# Designing a minibinder against a Vibrionaceae NTP pyrophosphohydrolase

Target, an NTP pyrophosphohydrolase from Vibrionaceae: MQHFKGCKLVVHCNEQILTYKRDNISSISYPNCWDLPGGGREGNETPEDCALRELKEEFGIELCPSRIHYKQKVESHTGFGCAYFLAVTITESELREIQFGDEGQYWKLMDIETYLALPDAVPSNQQRIRGYLNL

Starting binder: NLEQLRRELEILESMLADFESGEDPRARRLARKLSRQVVGPEDKARYERIAEGTPAGIAELRAKIEEVRAEVAREEAALQ

A model of the two together, with the target as the first chain:
């Protein structure tokens, strides 16, 4: 089992991606910045199970691992250890089932071009999306 | 700044309300998430203990709320 600390997940719906706004509190990293679903590894999860658990916890969407169509090992944005960057695609029906949790301010479906141009997105996510899409 | 302190207080009070109303899993999930997001090791350890959901952890949450309330009061006074 490869060691990794966490994951981030690009969730496509049509030509847009699912994003959320981190809370605006000074004690956390990247306060008030746009982020992607994801979080830290629990137990001995595979990268797929980690990402899909976080998606279910944060957005209420349950998907099986076969829905993942991109997985890349990356260096952790904290500089300690490694992480995984993954992608899935959901339907509009699945999008309508979102139940957003308490772990940020709100969510938004955003054009990828818009996300990449944001001055207030978590920069490692922007870098990794560019790599994923060969931009 | 005062906006960030007020938001932090709101989050913590909501977490405490969840513990008090029996929504422990939701409160513990949020505490665990915060433990991974906070920058300082003391805050990280505190949120890890809160995430355990024990009476001692909930007491630490109450203490953190009082700390943030005091900071809000200081910042409000400084704006006069």
């Amino acid at each position: 089992m490869q060691h990794f600390k966490g994951c981030k997940l690009v969730v496509h719906c049509n030509e847009q991606i699912l994003t959320y706004k981190r809370d605006n509190i000074s004690s956390i990293s990247y306060p008030n910045c746009w982020d992607l679903p994801g979080g830290g590894r629990e137990g001995n999860e595979t990268p797929e199970d980690c990402a899909l658990r976080e998606l279910k916890e944060e957005f209420g969407i349950e998907l099986c691992p076969s829905r993942i169509h991109y997985k890349q090992k990356v260096e952790s944005h904290t500089g300690f250890g490694c992480a995984y960057f993954l992608a899935v695609t959901i339907t509009e029906s699945e999008l309508r089932e979102i139940q957003f949790g308490d772990e940020g301010q709100y969510w938004k479906l955003m054009d990828i071009e818009t996300y990449l141009a944001l001055p207030d997105a978590v920069p490692s996510n922007q870098q990794r999306i560019r790599g994923y899409l060969n931009l | 700044n005062l906006e960030q302190l007020r938001r932090e207080l709101e989050i913590l009070e909501s977490m405490l309300a969840d513990f008090e109303s029996g929504e422990d899993p939701r409160a513990r999930r949020l505490a665990r998430k915060l433990s991974r997001q906070v920058v300082g090791p003391e805050d990280k350890a505190r949120y890890e203990r809160i995430a355990e959901g024990t009476p001692a952890g909930i007491a630490e949450l109450r203490a953190k709320i009082e700390e943030v309330r005091a900071e809000v009061a200081r910042e409000e006074a400084a704006l006069q």

All structures here are computed models, and the binding outcomes drawn from them are predictions rather than measurements.

## 1. I11Y and R29N

Binder Ile11 rests against target Asp23 and Ile25, while binder Arg29 touches target Glu57 and forms a salt bridge with Glu103. How does a candidate with I11Y and R29N fare?

The calculation strongly disfavors it, so the starting design remains the template, the best design so far. Tyr11 keeps only Ile25, Asn29 makes no lasting contact, and binder Arg7 and Lys33 lose salt bridges to target Asp23 and Glu58, respectively. Lost charge pairing probably contributes.

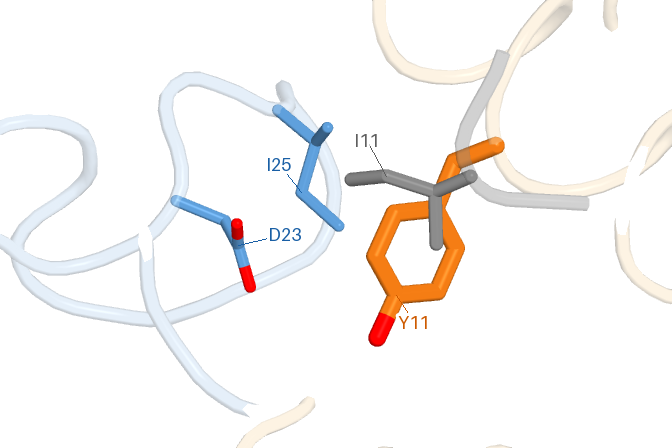
I11Y beside target Asp23 and Ile25, with the old side chain gray, the new one orange and target residues blue. Here and below, any dashes link polar atoms that lie close in one sampled model; a bond that most other predictions lack is treated as absent in the text.

## 2. Q4K, R36G and V38M

Binder Gln4 hydrogen-bonds to target Asn24 and touches Ile25 and Ser26. Binder Arg36 meets target Gly40 and pairs with Glu42 and Glu54, while binder Val38 touches target Ser27. What follows from Q4K, R36G and V38M?

These changes are predicted to be damaging and are dropped. Met38 still touches Ser27, but Lys4 only rests against Asn24 and Gly36 loses contact, which may explain the cost.

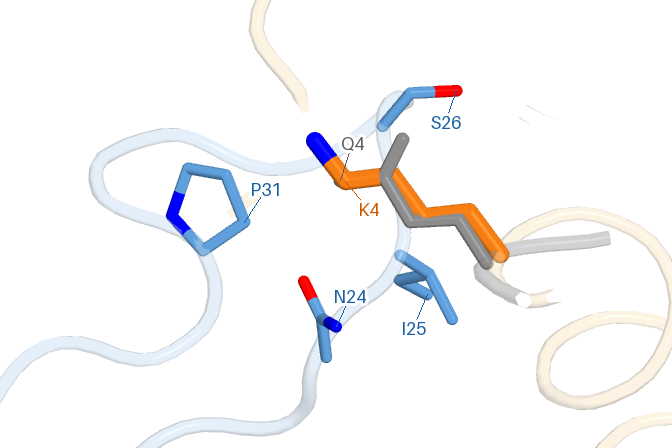
Q4K with target Asn24, Ile25, Ser26 and Pro31.

## 3. L30M and R36Y

In the binder's second helix, Leu30 touches target Asp102, and Arg36 pairs with target Glu42 and Glu54 near Arg53. What do L30M and R36Y do?

They are predicted to be advantageous, and this candidate becomes the template. Met30 retains Asp102, while Tyr36 lies against target Gly39, Gly40 and His77. A flat ring may suit the exposed glycine backbone while avoiding repulsion from Arg53, although neither change is tested alone.

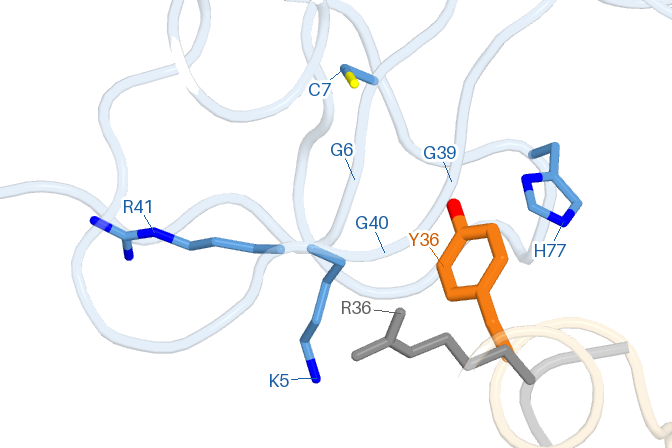
R36Y with target Gly39, Gly40 and His77.

## 4. Q4N, K33N and V38H

Binder Lys33 forms salt bridges with target Glu54, Glu57, Glu58 and Glu103, while binder Gln4 and Val38 contact the target loop spanning Asn24 to Ser27. How do Q4N, K33N and V38H affect the prediction?

The candidate is heavily disfavored and set aside. It cannot be placed reliably on the target, so its contacts are unknown. Removing a positive charge from the glutamate cluster is one plausible cause.

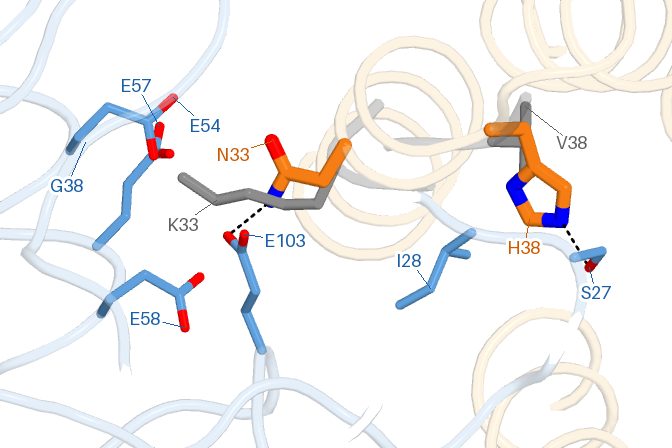
K33N and V38H with target Ser27, Glu54, Glu57, Glu58 and Glu103.

## 5. R32Y and D43E

Binder Arg32 forms a salt bridge with target Glu42, and Asp43, in the binder's third helix, just grazes target Ser27. What happens with R32Y and D43E?

The pair is predicted to be very damaging, and the template stands. Tyr32 touches Glu42 and hydrogen-bonds to the backbone of target Arg41, while Glu43 has no persistent partner. Binder Gln37 and Val39 lose contact with target Arg22 and Ile28, respectively. The new hydrogen bond may be a poor substitute for a charge pair.

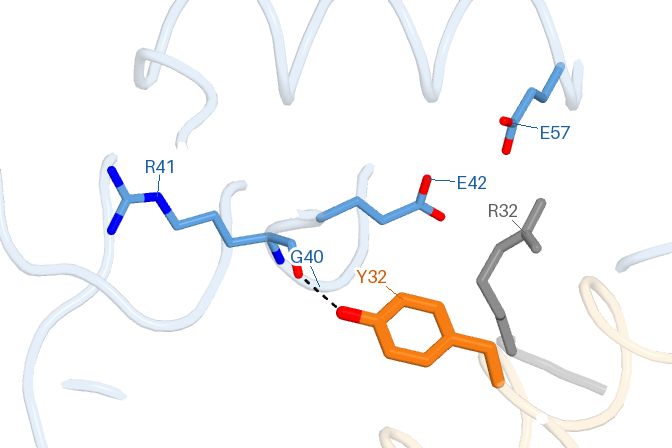
R32Y with target Gly40, Arg41, Glu42 and Glu57.

## 6. R32K and K33A

Binder Arg32 pairs with target Glu42, and its neighbor Lys33 reaches into the target's glutamate cluster. Where do R32K and K33A leave the design?

It is strongly disfavored by the calculation, so neither change is kept. Lys32 pairs with target Glu42 and Glu57 but approaches the positive Arg53. Ala33 touches target Glu103 without any salt bridge. A lysine next door apparently cannot replace the charge at position 33.

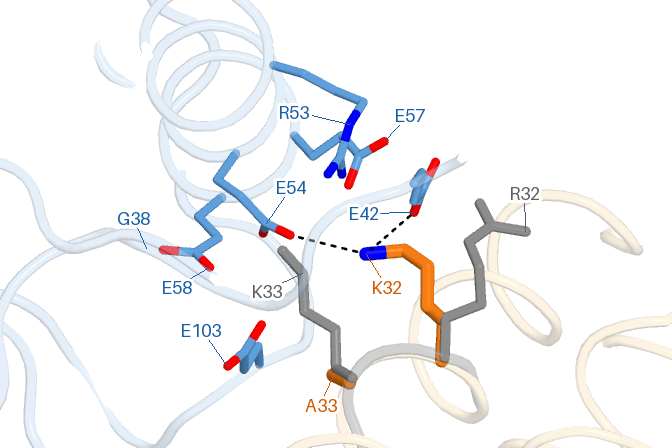
K33A and R32K with target Glu42, Arg53, Glu54, Glu57, Glu58 and Glu103.

## 7. I11L and K33Y

Ile11, in the binder's first helix, sits against target Asp23 and Ile25, and binder Lys33 pairs with the clustered glutamates. What is expected of I11L and K33Y?

The changes are predicted to be severely damaging and are discarded. Leu11 only brushes its partners, and binder Arg7 loses its hold on the same residues. Tyr33 hydrogen-bonds to target Asp23 and touches Glu103, but a neutral ring probably serves this acidic site poorly.

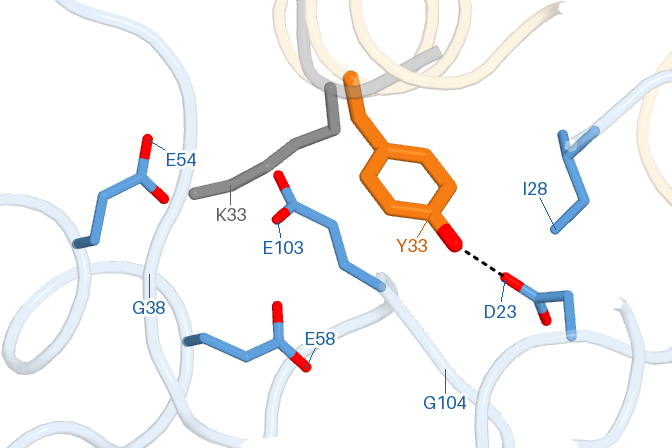
K33Y with target Asp23, Glu54, Glu58 and Glu103.

## 8. R26S and R29M

In the template, binder Arg26 forms a salt bridge with target Asp102, and binder Arg29 lies against target Glu57. How does the calculation treat R26S and R29M?

It disfavors them, leaving the template unchanged. Met29 keeps the Glu57 contact, but Ser26 no longer engages the target, and binder Tyr36 loses target His77. Less positive charge facing an acidic surface is a likely reason.

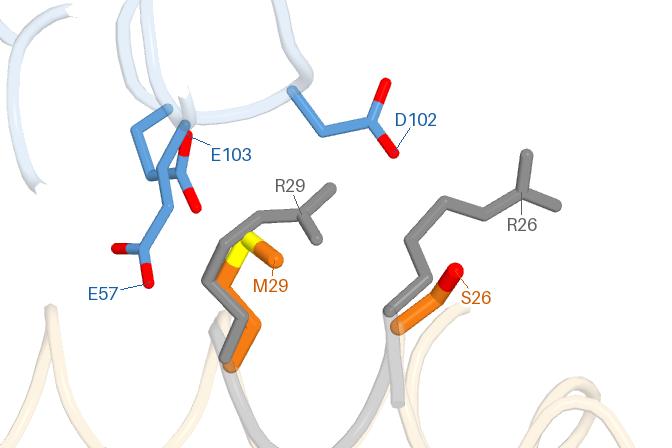
R29M and R26S with target Glu57, Asp102 and Glu103.

## 9. Y36L and Q37M

Binder Tyr36 covers target Gly39, Gly40 and His77. Binder Gln37 touches target Arg22 and Ile28 and hydrogen-bonds to Ser29 and Glu103. What comes of Y36L and Q37M?

This candidate is disfavored by a wide margin and goes no further. Leu36 merely skims Gly40. Met37 keeps Ile28 and the bonds from its backbone to Ser29, but loses Arg22 and Glu103. Hydrophobic bulk seems insufficient where a flat ring and a polar tip were.

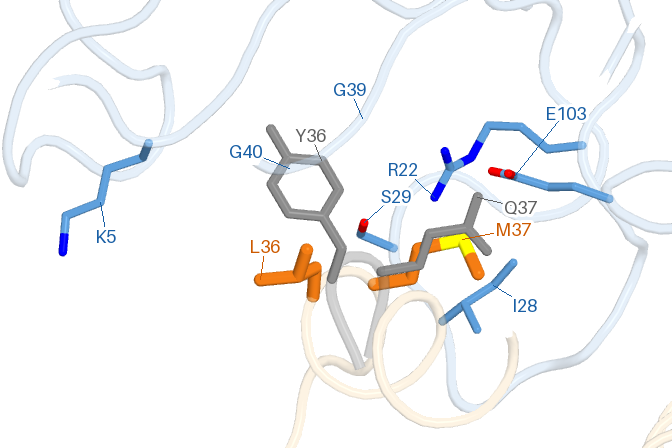
Q37M and Y36L with target Arg22, Ile28, Ser29, Gly39, Gly40 and Glu103.

## 10. Y36K and V39S

Binder Tyr36 lies over the target glycines. Val39, in the binder loop after the second helix, shares a backbone hydrogen bond with target Ser27 and touches Ile28 and Ser29. How do Y36K and V39S compare with the template?

They are predicted to be highly damaging and are not retained. Lys36 pairs with target Glu54 and Glu57 near Arg53, while binder Arg32 loses target Glu42. Ser39 keeps only Ser29. The new salt bridges apparently cannot offset these losses.

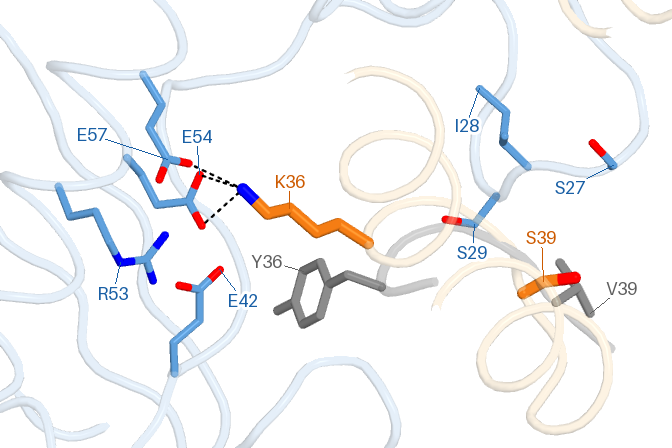
Y36K and V39S with target Ser27, Ser29, Arg53, Glu54 and Glu57.

## 11. Q4R, E8R and Y36R

Binder Gln4 and Glu8 both touch target Ile25 and hydrogen-bond to Asn24 and Ser27, respectively, while binder Tyr36 covers the glycines. What results from Q4R, E8R and Y36R?

The calculation sharply disfavors the candidate, and the template stays. No dependable binding arrangement emerges, so contacts cannot explain the result. It does suggest that simply adding positive charge is not enough for this target.

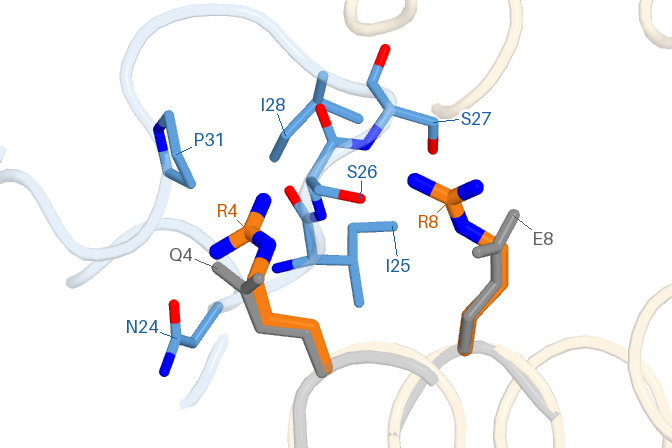
Q4R and E8R, with the candidate laid onto the template's pose, near target Asn24, Ile25, Ser26 and Ser27.

## 12. R7K, I11T and K33R

Binder Arg7 pairs with target Asp23 and touches Ile25, binder Ile11 contacts both, and binder Lys33 occupies the glutamate cluster. What is the effect of R7K, I11T and K33R?

The set is predicted to be damaging and is left behind. Arg33 pairs with target Glu54, Glu58 and Glu103 and bonds to the Gly38 backbone, but lacks the Glu57 bridge. Lys7 and Thr11 scarcely reach the target, so a looser first helix may be responsible.

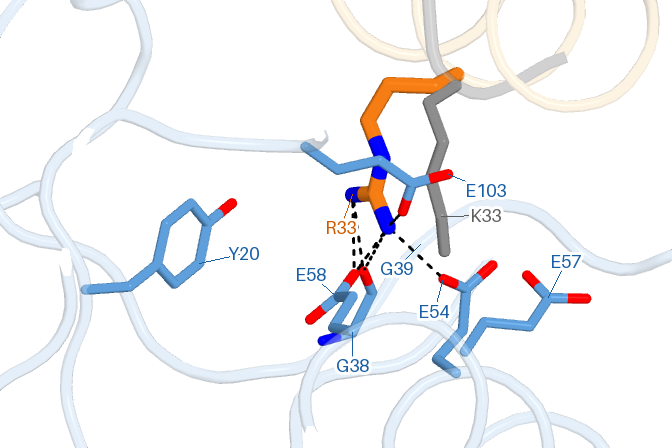
K33R with target Gly38, Glu54, Glu57, Glu58 and Glu103.

## 13. Q37R and G40S

Binder Gln37 touches target Arg22 and Ile28 and hydrogen-bonds to Ser29 and Glu103, whereas the binder's own Gly40 has no regular target partner. How do Q37R and G40S fare?

The calculation favors them, and both enter the template. Arg37 keeps Ile28 and a backbone bond to Ser29, forms salt bridges with target Glu58 and Glu103, and hydrogen-bonds to Tyr20 and the Gly38 backbone. These gains plausibly outweigh its closeness to target Lys8 and Arg22 and the loss of binder Tyr36's contact with target His77. Ser40 stays off the target, though an indirect contribution is possible.

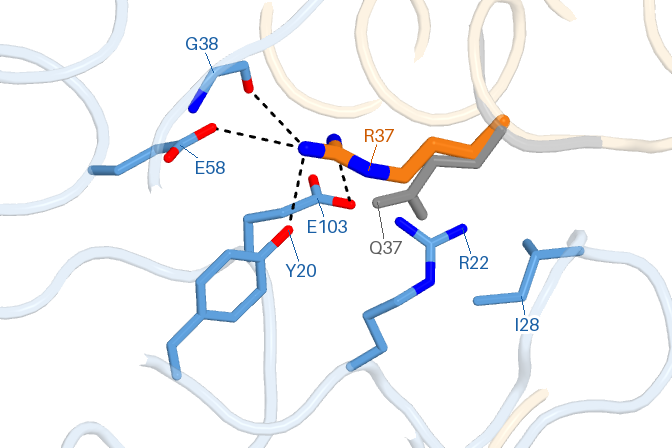
Q37R with target Tyr20, Arg22, Ile28, Gly38, Glu58 and Glu103.

## 14. S35A, V39T and I50V

Binder Val39 now touches target Ser29 and bonds through its backbone to Ser27, while binder Ser35 and Ile50 lack consistent target contacts. What do S35A, V39T and I50V bring?

Together they are predicted to be advantageous and are carried forward. Thr39 preserves valine's contacts, adds a hydrogen bond to the Ser27 backbone and touches target Ile28. Threonine combines a hydroxyl with the branching that serine lacks, which may suit this loop. Ala35 and Val50 remain out of contact but could influence the binder's fold.

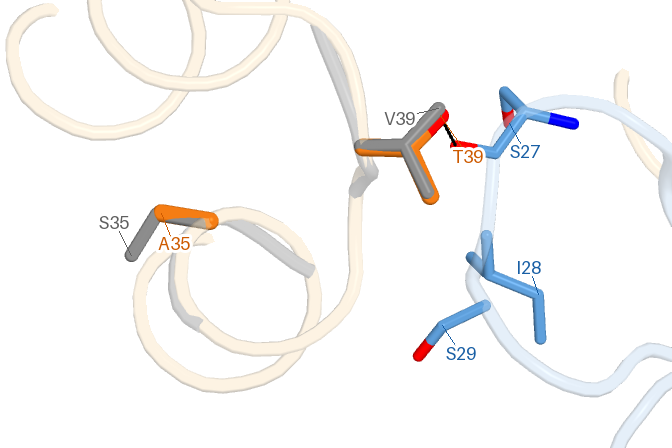
V39T and S35A with target Ser27, Ile28 and Ser29.

## 15. Q4I and R37H

Binder Gln4 hydrogen-bonds to target Asn24 and touches Ile25 and Ser26. In this template, binder Arg37 contacts target Ile28 and Ser29 and pairs with Glu103. What is predicted for Q4I and R37H?

The combination is strongly disfavored and is not adopted. Ile4 loses the hydrogen bond and Ser26. His37 hydrogen-bonds to target Arg22 and Glu103 but forms no salt bridge, as expected of a mostly neutral side chain. Either loss could matter.

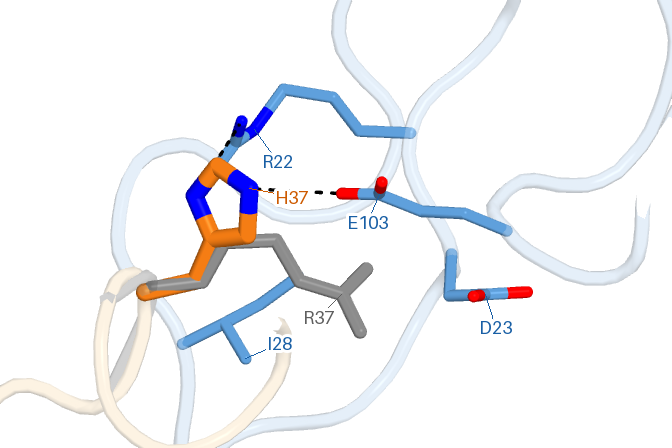
R37H with target Arg22, Asp23, Ile28 and Glu103.

## 16. Q4Y and Y36S

Binder Gln4 bonds to target Asn24 while lying along Ile25 and Ser26, and binder Tyr36 covers target Gly39 and Gly40. How does a candidate with Q4Y and Y36S compare?

Its changes are predicted to be very damaging, so the template holds. Tyr4 touches the same residues without the hydrogen bond, Ser36 loses contact, and binder Lys33 loses target Glu57. Uncovering the glycines probably contributes.

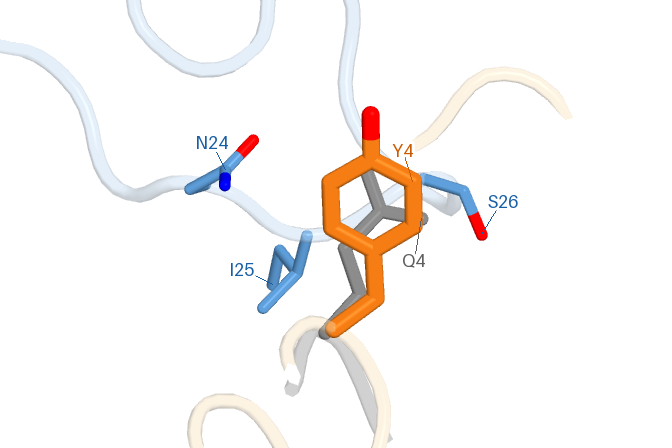
Q4Y with target Asn24, Ile25 and Ser26.

## What the predictions favor

The best design is candidate 14, which carries L30M, S35A, R36Y, Q37R, V39T, G40S and I50V and is strongly favored over the start by the calculation.

Its sequence is: NLEQLRRELEILESMLADFESGEDPRARRMARKLAYRVTSPEDKARYERVAEGTPAGIAELRAKIEEVRAEVAREEAALQ

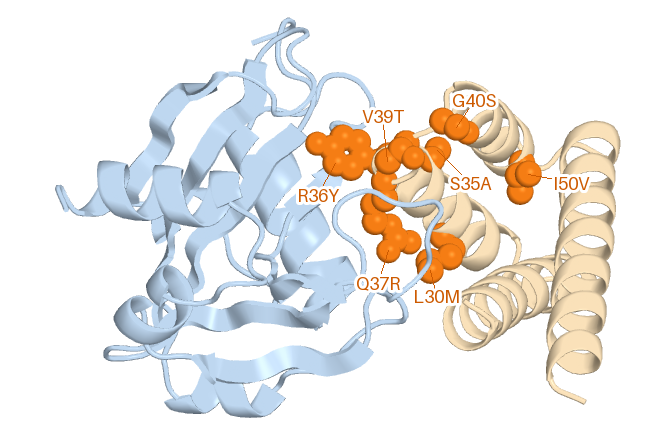
The whole final complex, with the target pale blue, the binder pale orange and side chains that differ from the start as orange spheres.

Because changes always come in groups, preferences at single positions are inferences. Against the target's acidic surface, the predictions favor well-placed positive charges on the binder's second helix: Arg32 at Glu42, Lys33 in the glutamate cluster and Arg37 at Glu103, with Arg26 and Arg29 retained. Binder position 36 does best with tyrosine over target Gly39 and Gly40, and binder Met30 rests against target Asp102.

Along the target loop from Asp23 to Ser29, they favor the binder's original hydrogen-bonding Gln4 and Glu8, salt-bridging Arg7 and branched, hydrophobic Ile11. Binder Val38, the hydroxyl-bearing Thr39 and the backbone of Arg37 hold the far end of that loop.

They argue against neutralizing the basic positions, shortening the side chains at 7 and 11, replacing Gln4, using serine at 39, or trading Tyr36 for a small, aliphatic or positively charged residue.